User: The target is the C2 domain of Copine-C from Dictyostelium discoideum: VTGKIEISAEEICQTNHHIFLSAEGIGLDKKDLFSSDPYYKIYKTNPNGEQLLVFQSIVIKSNVNPLWPELHMELEKFNGGDMFRELLIEVYDYDSIGAHDLIGITRTTTDAILRGVIEYPLIN

The starting binder is a nanobody: QVQLVESGGGLVQPGGRLRLSCAASGFTFDLYSMQWYRQSPGTERELVAAIIILRGKTDYGDSVKGRFTISRDNAKTTVYLEMNSLKPEDTATYYCSAQYEVDQYWGRGTQVTVSS

This is the structural model for those sequences.
Amino acid sequence: VTGKIEISAEEICQTNHHIFLSAEGIGLDKKDLFSSDPYYKIYKTNPNGEQLLVFQSIVIKSNVNPLWPELHMELEKFNGGDMFRELLIEVYDYDSIGAHDLIGITRTTTDAILRGVIEYPLIN
Amino acid sequence: QVQLVESGGGLVQPGGRLRLSCAASGFTFDLYSMQWYRQSPGTERELVAAIIILRGKTDYGDSVKGRFTISRDNAKTTVYLEMNSLKPEDTATYYCSAQYEVDQYWGRGTQVTVSS
């Protein structure tokens, strides 16, 4: 366990359905001596097994407990309209020079994250 | 195409106020999140403030909480940054940004200088 990510989300229906998702990292592992610069990516797993990137957060500098700004997306773009579609969440440590280090991953669904505030362990 | 035009920068004394504007065009305004970033020479850009246009939800960088306010005017497709209690460390080029999914667009920036 390389840390936890706490997720909450809200769905709002207007013309289309929209999702608003907030994420907070908790105790993220440091790869460097000084600090972690974390960001996260969300992928959806399509029916053919392909994982497609649907969102990438900003980088929060020098913080192992980042609180990322809320994201907003049309639900169809986020999960393809399927509340039980697998979502893969990857948390990275940003490195301006080379490949970014993976802090950990977790998997969830839109249905799960809309049920309440949930802490997910990150596995590397 | 997507255009973001910042204005309102300038020279101001410590403790002063400024209001930045970012006029946006070329996209469906309320589908995007809008942000202000800033950058000083020799540093990387840092998030100052963000707003979700559809519902007005705001987020702020720790160093500006309580002093800066981001807002939007949907009729003018414009976001603002009200900057109060300015400090010399707020001196930077301020950039407007718009984001939907993985796409992010940037303005050219406006200079803010806080000096005696």

Where do they meet?

Advisor: The site spans target strands and loops. Numbering each chain sequentially, the binder's CDR2 faces target Phe20, Glu70 and His72, while CDR3 lies along Leu53 to Gln56 and reaches Lys77. All structures and binding effects here are predicted rather than measured.

User: What does the first trial, Ile52→Val, do?

Advisor: It outperforms the start in silico and becomes the current lead. This CDR2 residue still rests against target Phe20, Glu70 and His72. The smaller side chain may let the binder settle differently, as framework Leu47 now reaches target Pro69.

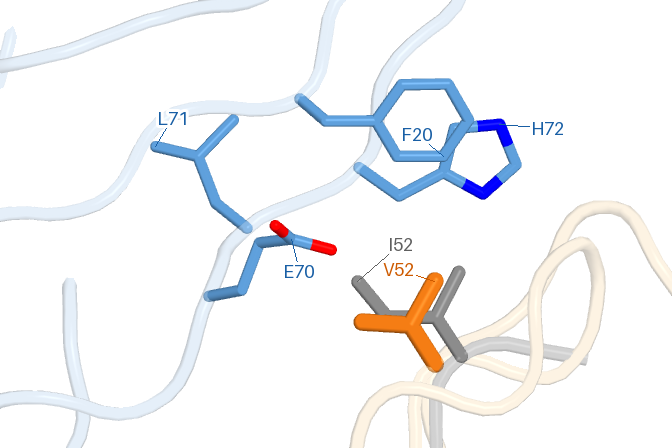
Ile52→Val beside target Phe20, Glu70 and His72, with the old side chain gray, the new one orange and the target blue. Here and below, any dashes link polar atoms that lie close in one sampled model; the text counts only contacts that most of the models share.

User: What about Leu54→Trp with Lys57→Thr?

Advisor: The pair scores level with the current lead, which stays. In CDR2, Trp54 keeps leucine's contacts with target His18, Phe20 and His72 and adds Gln14, while Thr57 hydrogen-bonds to target Glu70. Losses elsewhere, including binder Asp59's bond to the Glu70 backbone, may offset these gains.

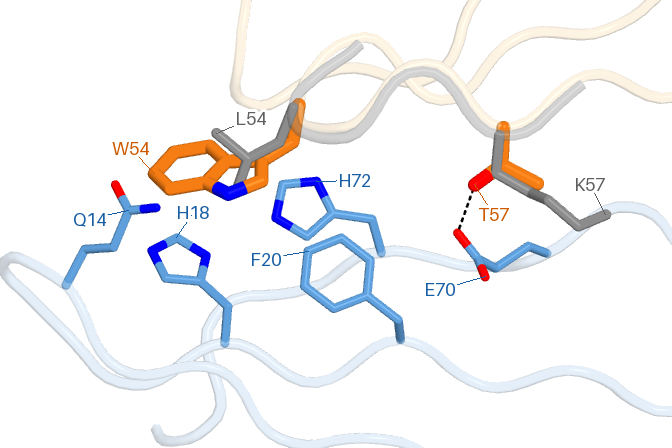
Leu54→Trp and Lys57→Thr near target Gln14, Phe20 and Glu70.

User: And Ser33→Arg, in CDR1?

Advisor: The predicted effect is strongly negative, and no reliable pose emerges. Serine only grazes target Glu70 and His72, so there may be too little room for arginine, despite the nearby negative charge.

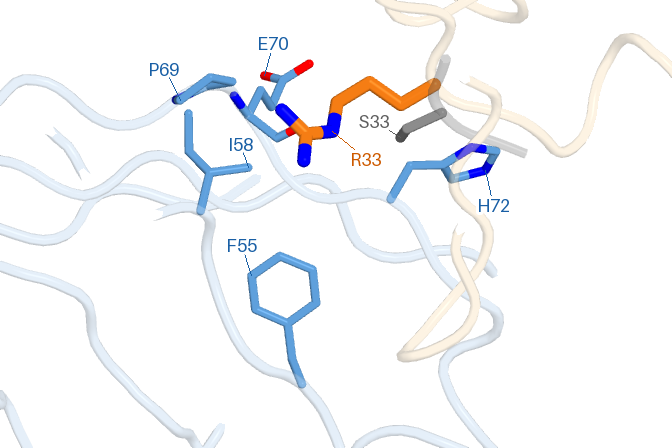
Ser33→Arg near target Glu70 and His72.

User: How does Gln99→Met fare in CDR3?

Advisor: It makes no real difference in silico. Methionine gives up glutamine's hydrogen bond to the target Gln56 backbone but still lies against Phe55, suggesting that nonpolar contact can compensate.

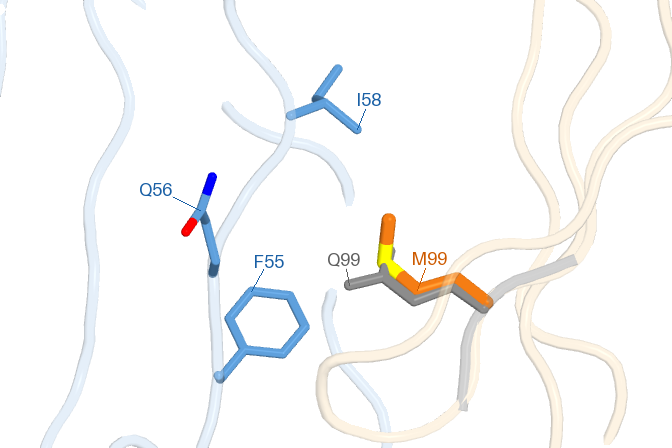
Gln99→Met beside target Phe55 and Gln56.

User: What happens with Arg55→Lys?

Advisor: It scores far below the current lead and cannot be placed with confidence. Arg55, in CDR2, forms salt bridges with target Glu10 and Glu70 and leans on Phe20. Lysine keeps the charge, but probably cannot span both acids as arginine's broad guanidinium group does.

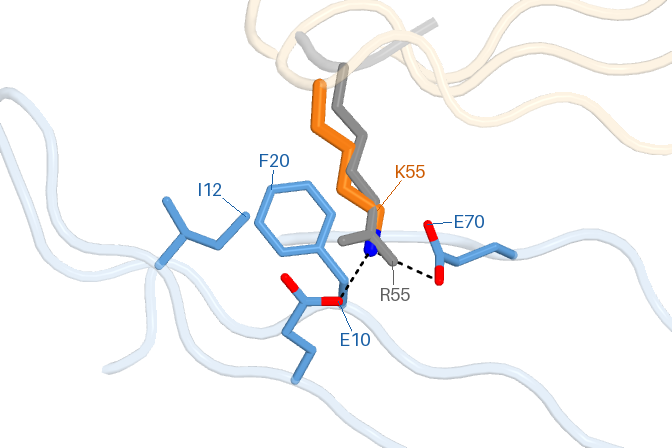
Arg55→Lys among target Glu10, Phe20 and Glu70.

User: And Tyr100→Lys?

Advisor: The predicted effect is neutral. This CDR3 tyrosine hydrogen-bonds to target Glu74, whereas lysine finds no lasting partner, so that bond appears dispensable.

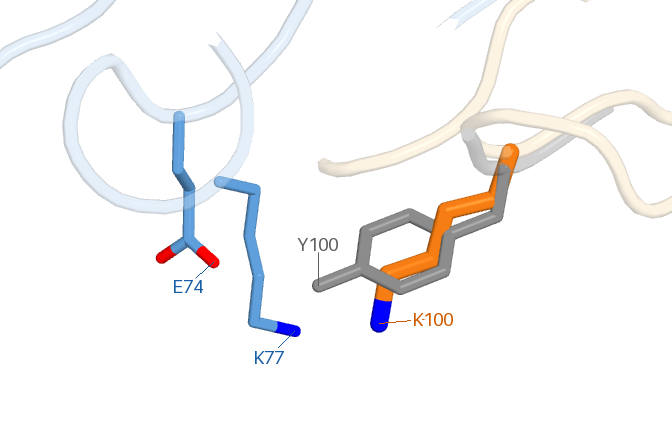
Tyr100→Lys near target Glu74 and Lys77.

User: What comes of Val52→Thr with Ile53→Val?

Advisor: Together they underperform badly in silico, leaving the pose uncertain. Threonine puts a hydroxyl where valine meets target Phe20, Glu70 and His72, which could be costly to bury. Binder Ile53 has no steady target contact but may support the loop, so either mutation could be responsible.

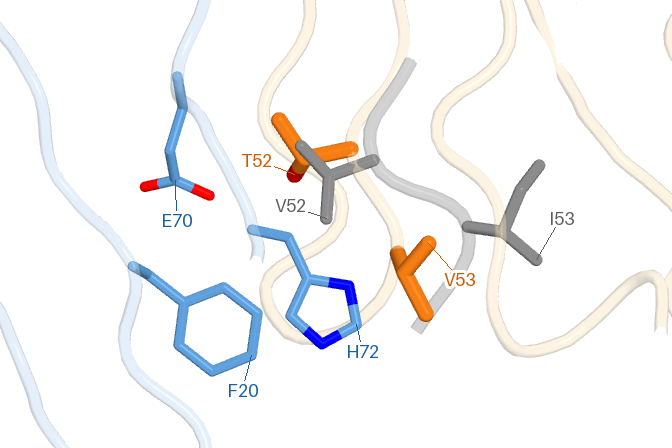
Val52→Thr and Ile53→Val, overlaid on the earlier pose, near target Phe20, Glu70 and His72.

User: How about Leu54→Pro with Tyr100→Leu?

Advisor: This variant scores far below the current lead. Pro54 retains target Phe20 and His72 but loses His18, and Leu100 loses the bond to target Glu74. Since lysine is tolerated at 100, proline distorting CDR2 is the likelier cause, though it is not tested alone.

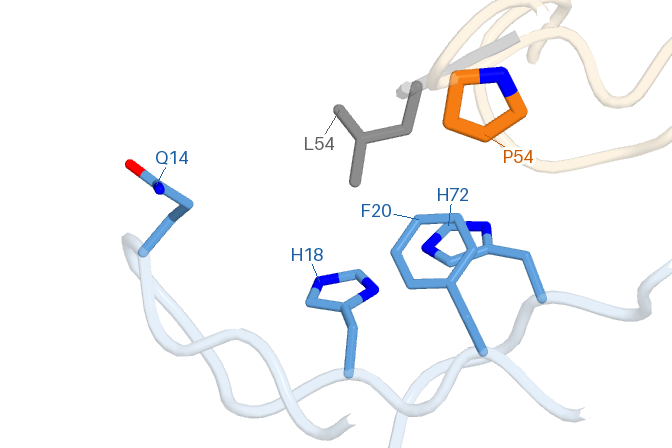
Leu54→Pro beside target His18, Phe20 and His72.

User: What does Lys57→Arg do?

Advisor: It ties with the current lead in silico. Arginine keeps lysine's contact with target Glu70 and adds a salt bridge. That may be worth little because binder Arg55 already pairs with this acid.

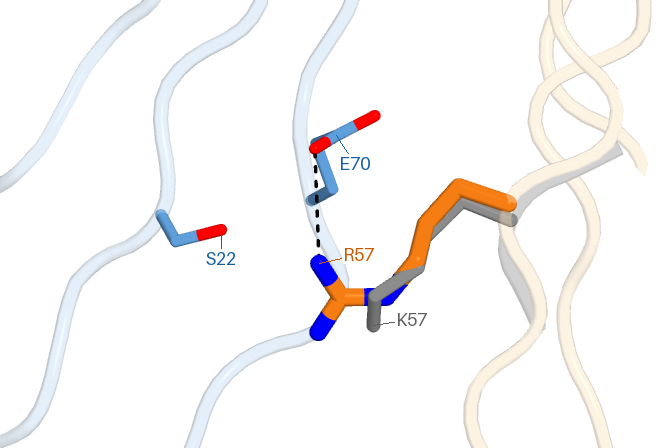
Lys57→Arg near target Ser22 and Glu70.

User: And Leu31→Asn with Gln99→Ser?

Advisor: Their predicted effect is strongly negative. In CDR1, residue 31 trades contact with target Glu74 for a backbone hydrogen bond to His72. Ser99 holds neither Phe55 nor Gln56 on the target, and binder Val102 also loses Phe55. Uncovering that ring may be costly, but the mutations' effects cannot be separated.

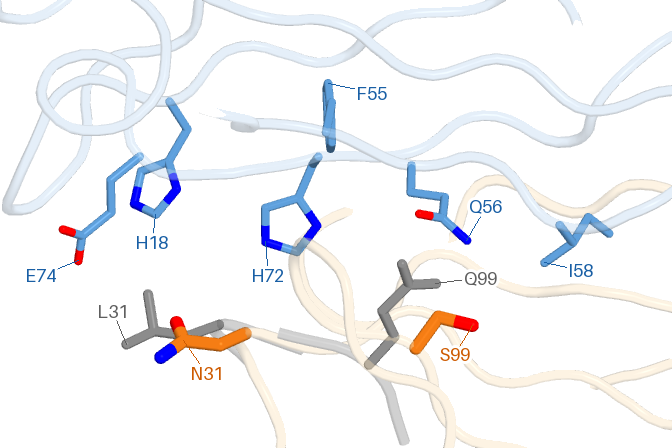
Leu31→Asn and Gln99→Ser near target Phe55, Gln56, His72 and Glu74.

User: What about Gln99→Asn with Glu101→Asp?

Advisor: The pair underperforms in silico. Both CDR3 side chains lose a carbon, and apparently some useful reach. Asn99 only brushes target Phe55 and misses Gln56, while Asp101 keeps the salt bridge to target Lys77 but no longer nestles against it or Met73.

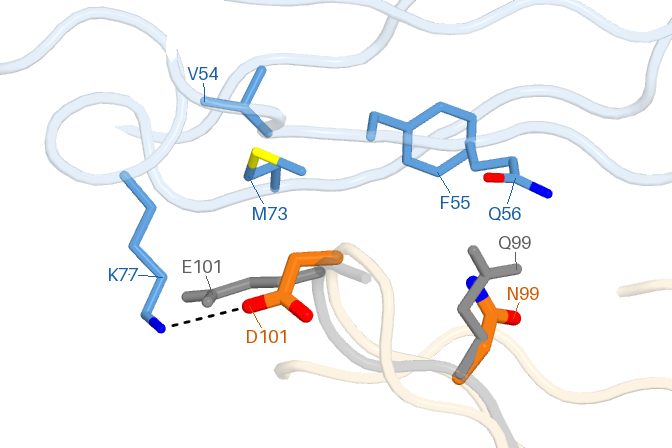
Gln99→Asn and Glu101→Asp near target Phe55, Met73 and Lys77.

User: How does Arg55→Glu turn out?

Advisor: It scores far below the current lead, with no dependable pose. An acid between target Glu10 and Glu70 would replace attraction with repulsion. Taken with the lysine result, this suggests that both arginine's charge and its shape matter.

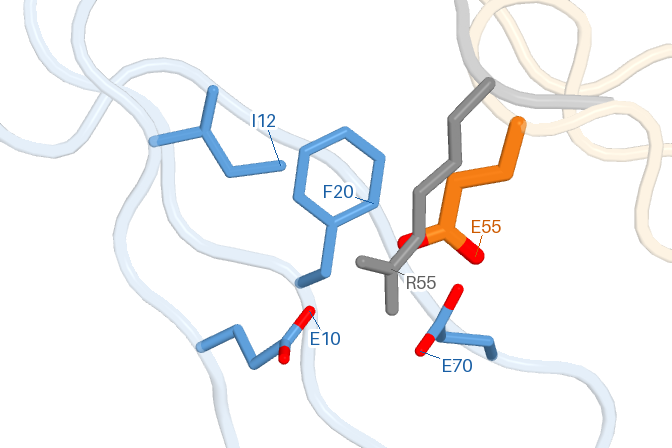
Arg55→Glu near target Glu10 and Glu70.

User: And Asp59→Glu with Val102→Leu?

Advisor: In silico, they underperform by a wide margin. In CDR2, residue 59 leaves target Pro69 and the Glu70 backbone for Leu67. In CDR3, Leu102 touches target Leu53, Val54 and Phe55, just as valine does. The longer side chains may nudge the binder out of position, since its Val52 loses target His72.

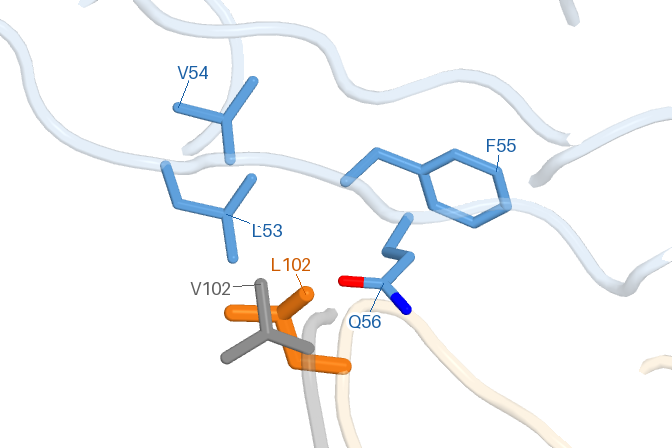
Val102→Leu against target Leu53, Val54 and Phe55.

User: What does Val102→Trp do?

Advisor: The predicted effect is strongly negative, and no convincing pose is found. Valine sits against the nonpolar target stretch from Leu53 to Phe55, where an indole ring is probably too bulky.

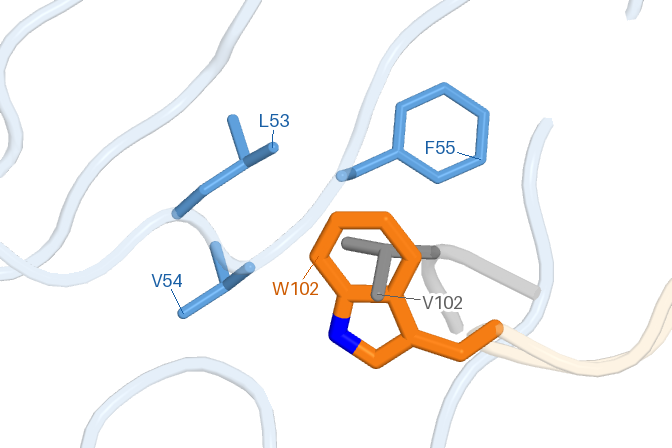
Val102→Trp near target Leu53, Val54 and Phe55.

User: How about Ala50→Ser?

Advisor: It scores about even with the current lead, which still carries only Ile52→Val. Either small CDR2 side chain touches target Pro69, and the hydroxyl gains no bond to the target.

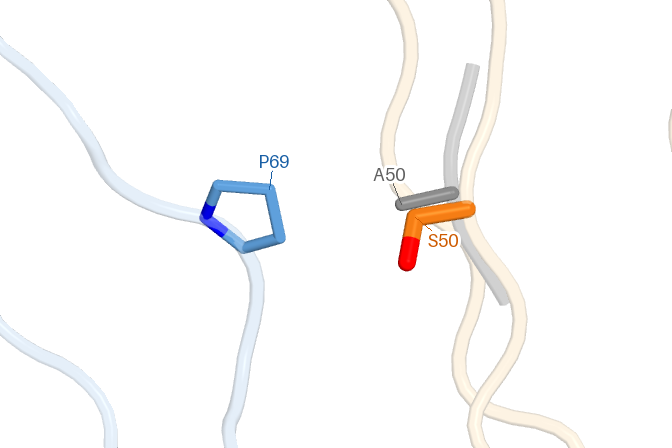
Ala50→Ser beside target Pro69.

User: What happens with Gln35→Tyr and Lys57→Thr?

Advisor: The pair scores above the current lead, and both mutations carry forward. In CDR1, Gln35 has no steady target contact, but tyrosine reaches target Ile58, plausibly burying nonpolar surface. Thr57 again hydrogen-bonds to target Glu70, while binder Asp59 loses its bond to that residue's backbone. Neither mutation is tested alone, so they share the credit.

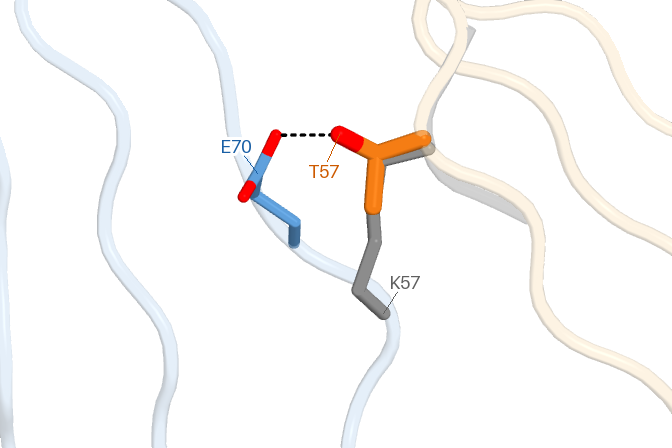
Lys57→Thr beside target Glu70.

User: And Gln99→His?

Advisor: The predicted effect is positive, making this the current lead. Histidine keeps the contact with target Phe55 and the bond to the Gln56 backbone, and adds Ser57. Its ring seems to combine packing with hydrogen bonding. Elsewhere, binder Tyr35 gains target Pro69, Arg55 gains target Ile12, and Tyr100 switches from target Glu74 to Lys77.

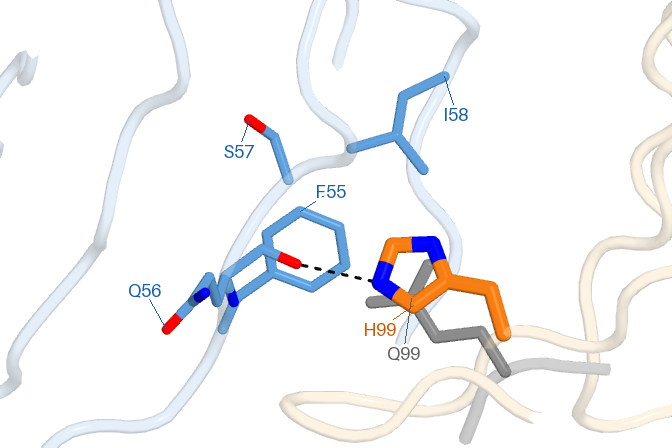
Gln99→His beside target Phe55, Gln56 and Ser57.

User: What about His99→Asn?

Advisor: It scores far below the current lead. Asparagine loses target Phe55, Gln56 and Ser57 and merely skims Ile58, while the new Pro69 and Ile12 contacts vanish too. It is probably too short, as glutamine, methionine and histidine all reach Phe55.

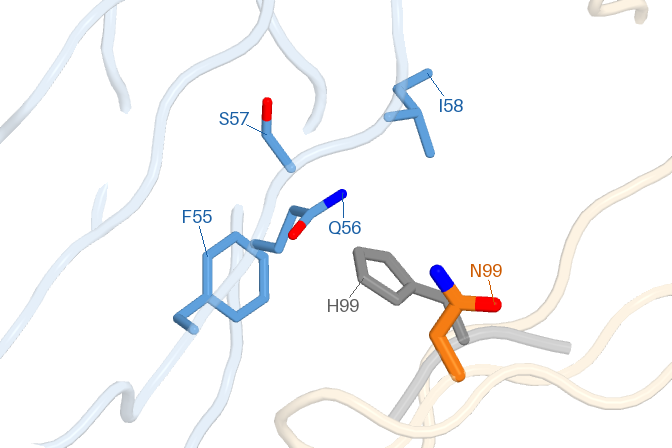
His99→Asn near target Phe55, Gln56, Ser57 and Ile58.

User: Which design comes out best?

Advisor: The one carrying Gln35→Tyr, Ile52→Val, Lys57→Thr and Gln99→His, which scores far above the start and has a confidently predicted interface: QVQLVESGGGLVQPGGRLRLSCAASGFTFDLYSMYWYRQSPGTERELVAAIVILRGTTDYGDSVKGRFTISRDNAKTTVYLEMNSLKPEDTATYYCSAHYEVDQYWGRGTQVTVSS

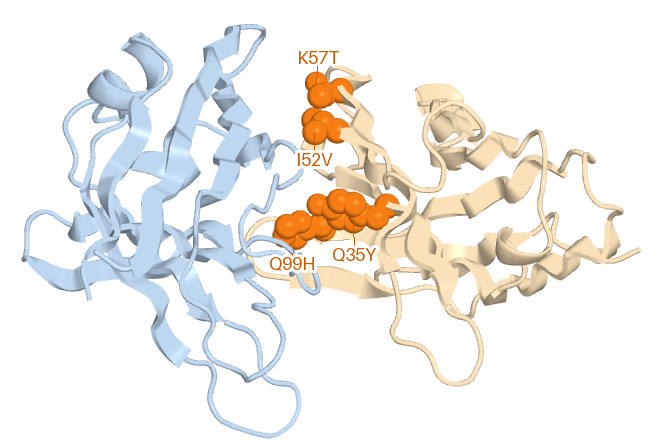
The final complex, with the target pale blue, the binder pale orange and the changed side chains as orange spheres.

User: What does this target want from a binder?

Advisor: In CDR2, the predictions favor arginine at 55, bridging target Glu10 and Glu70, with valine at 52 and a sizeable nonpolar residue at 54 against target Phe20 and His72. Tyr35, over target Ile58 and Pro69, is favored in combination with Thr57.

In CDR3, they favor histidine at 99, reaching target Phe55 and the Gln56 backbone, compact valine at 102, and keeping Glu101 beside target Met73 and Lys77. Binder positions 50, 57 and 100 tolerate some change.

They disfavor lysine or glutamate at 55, arginine at 33, tryptophan at 102 and short side chains at 99. Thr52, Pro54, Glu59 and Leu102 are also suspect, though each is seen only alongside another mutation.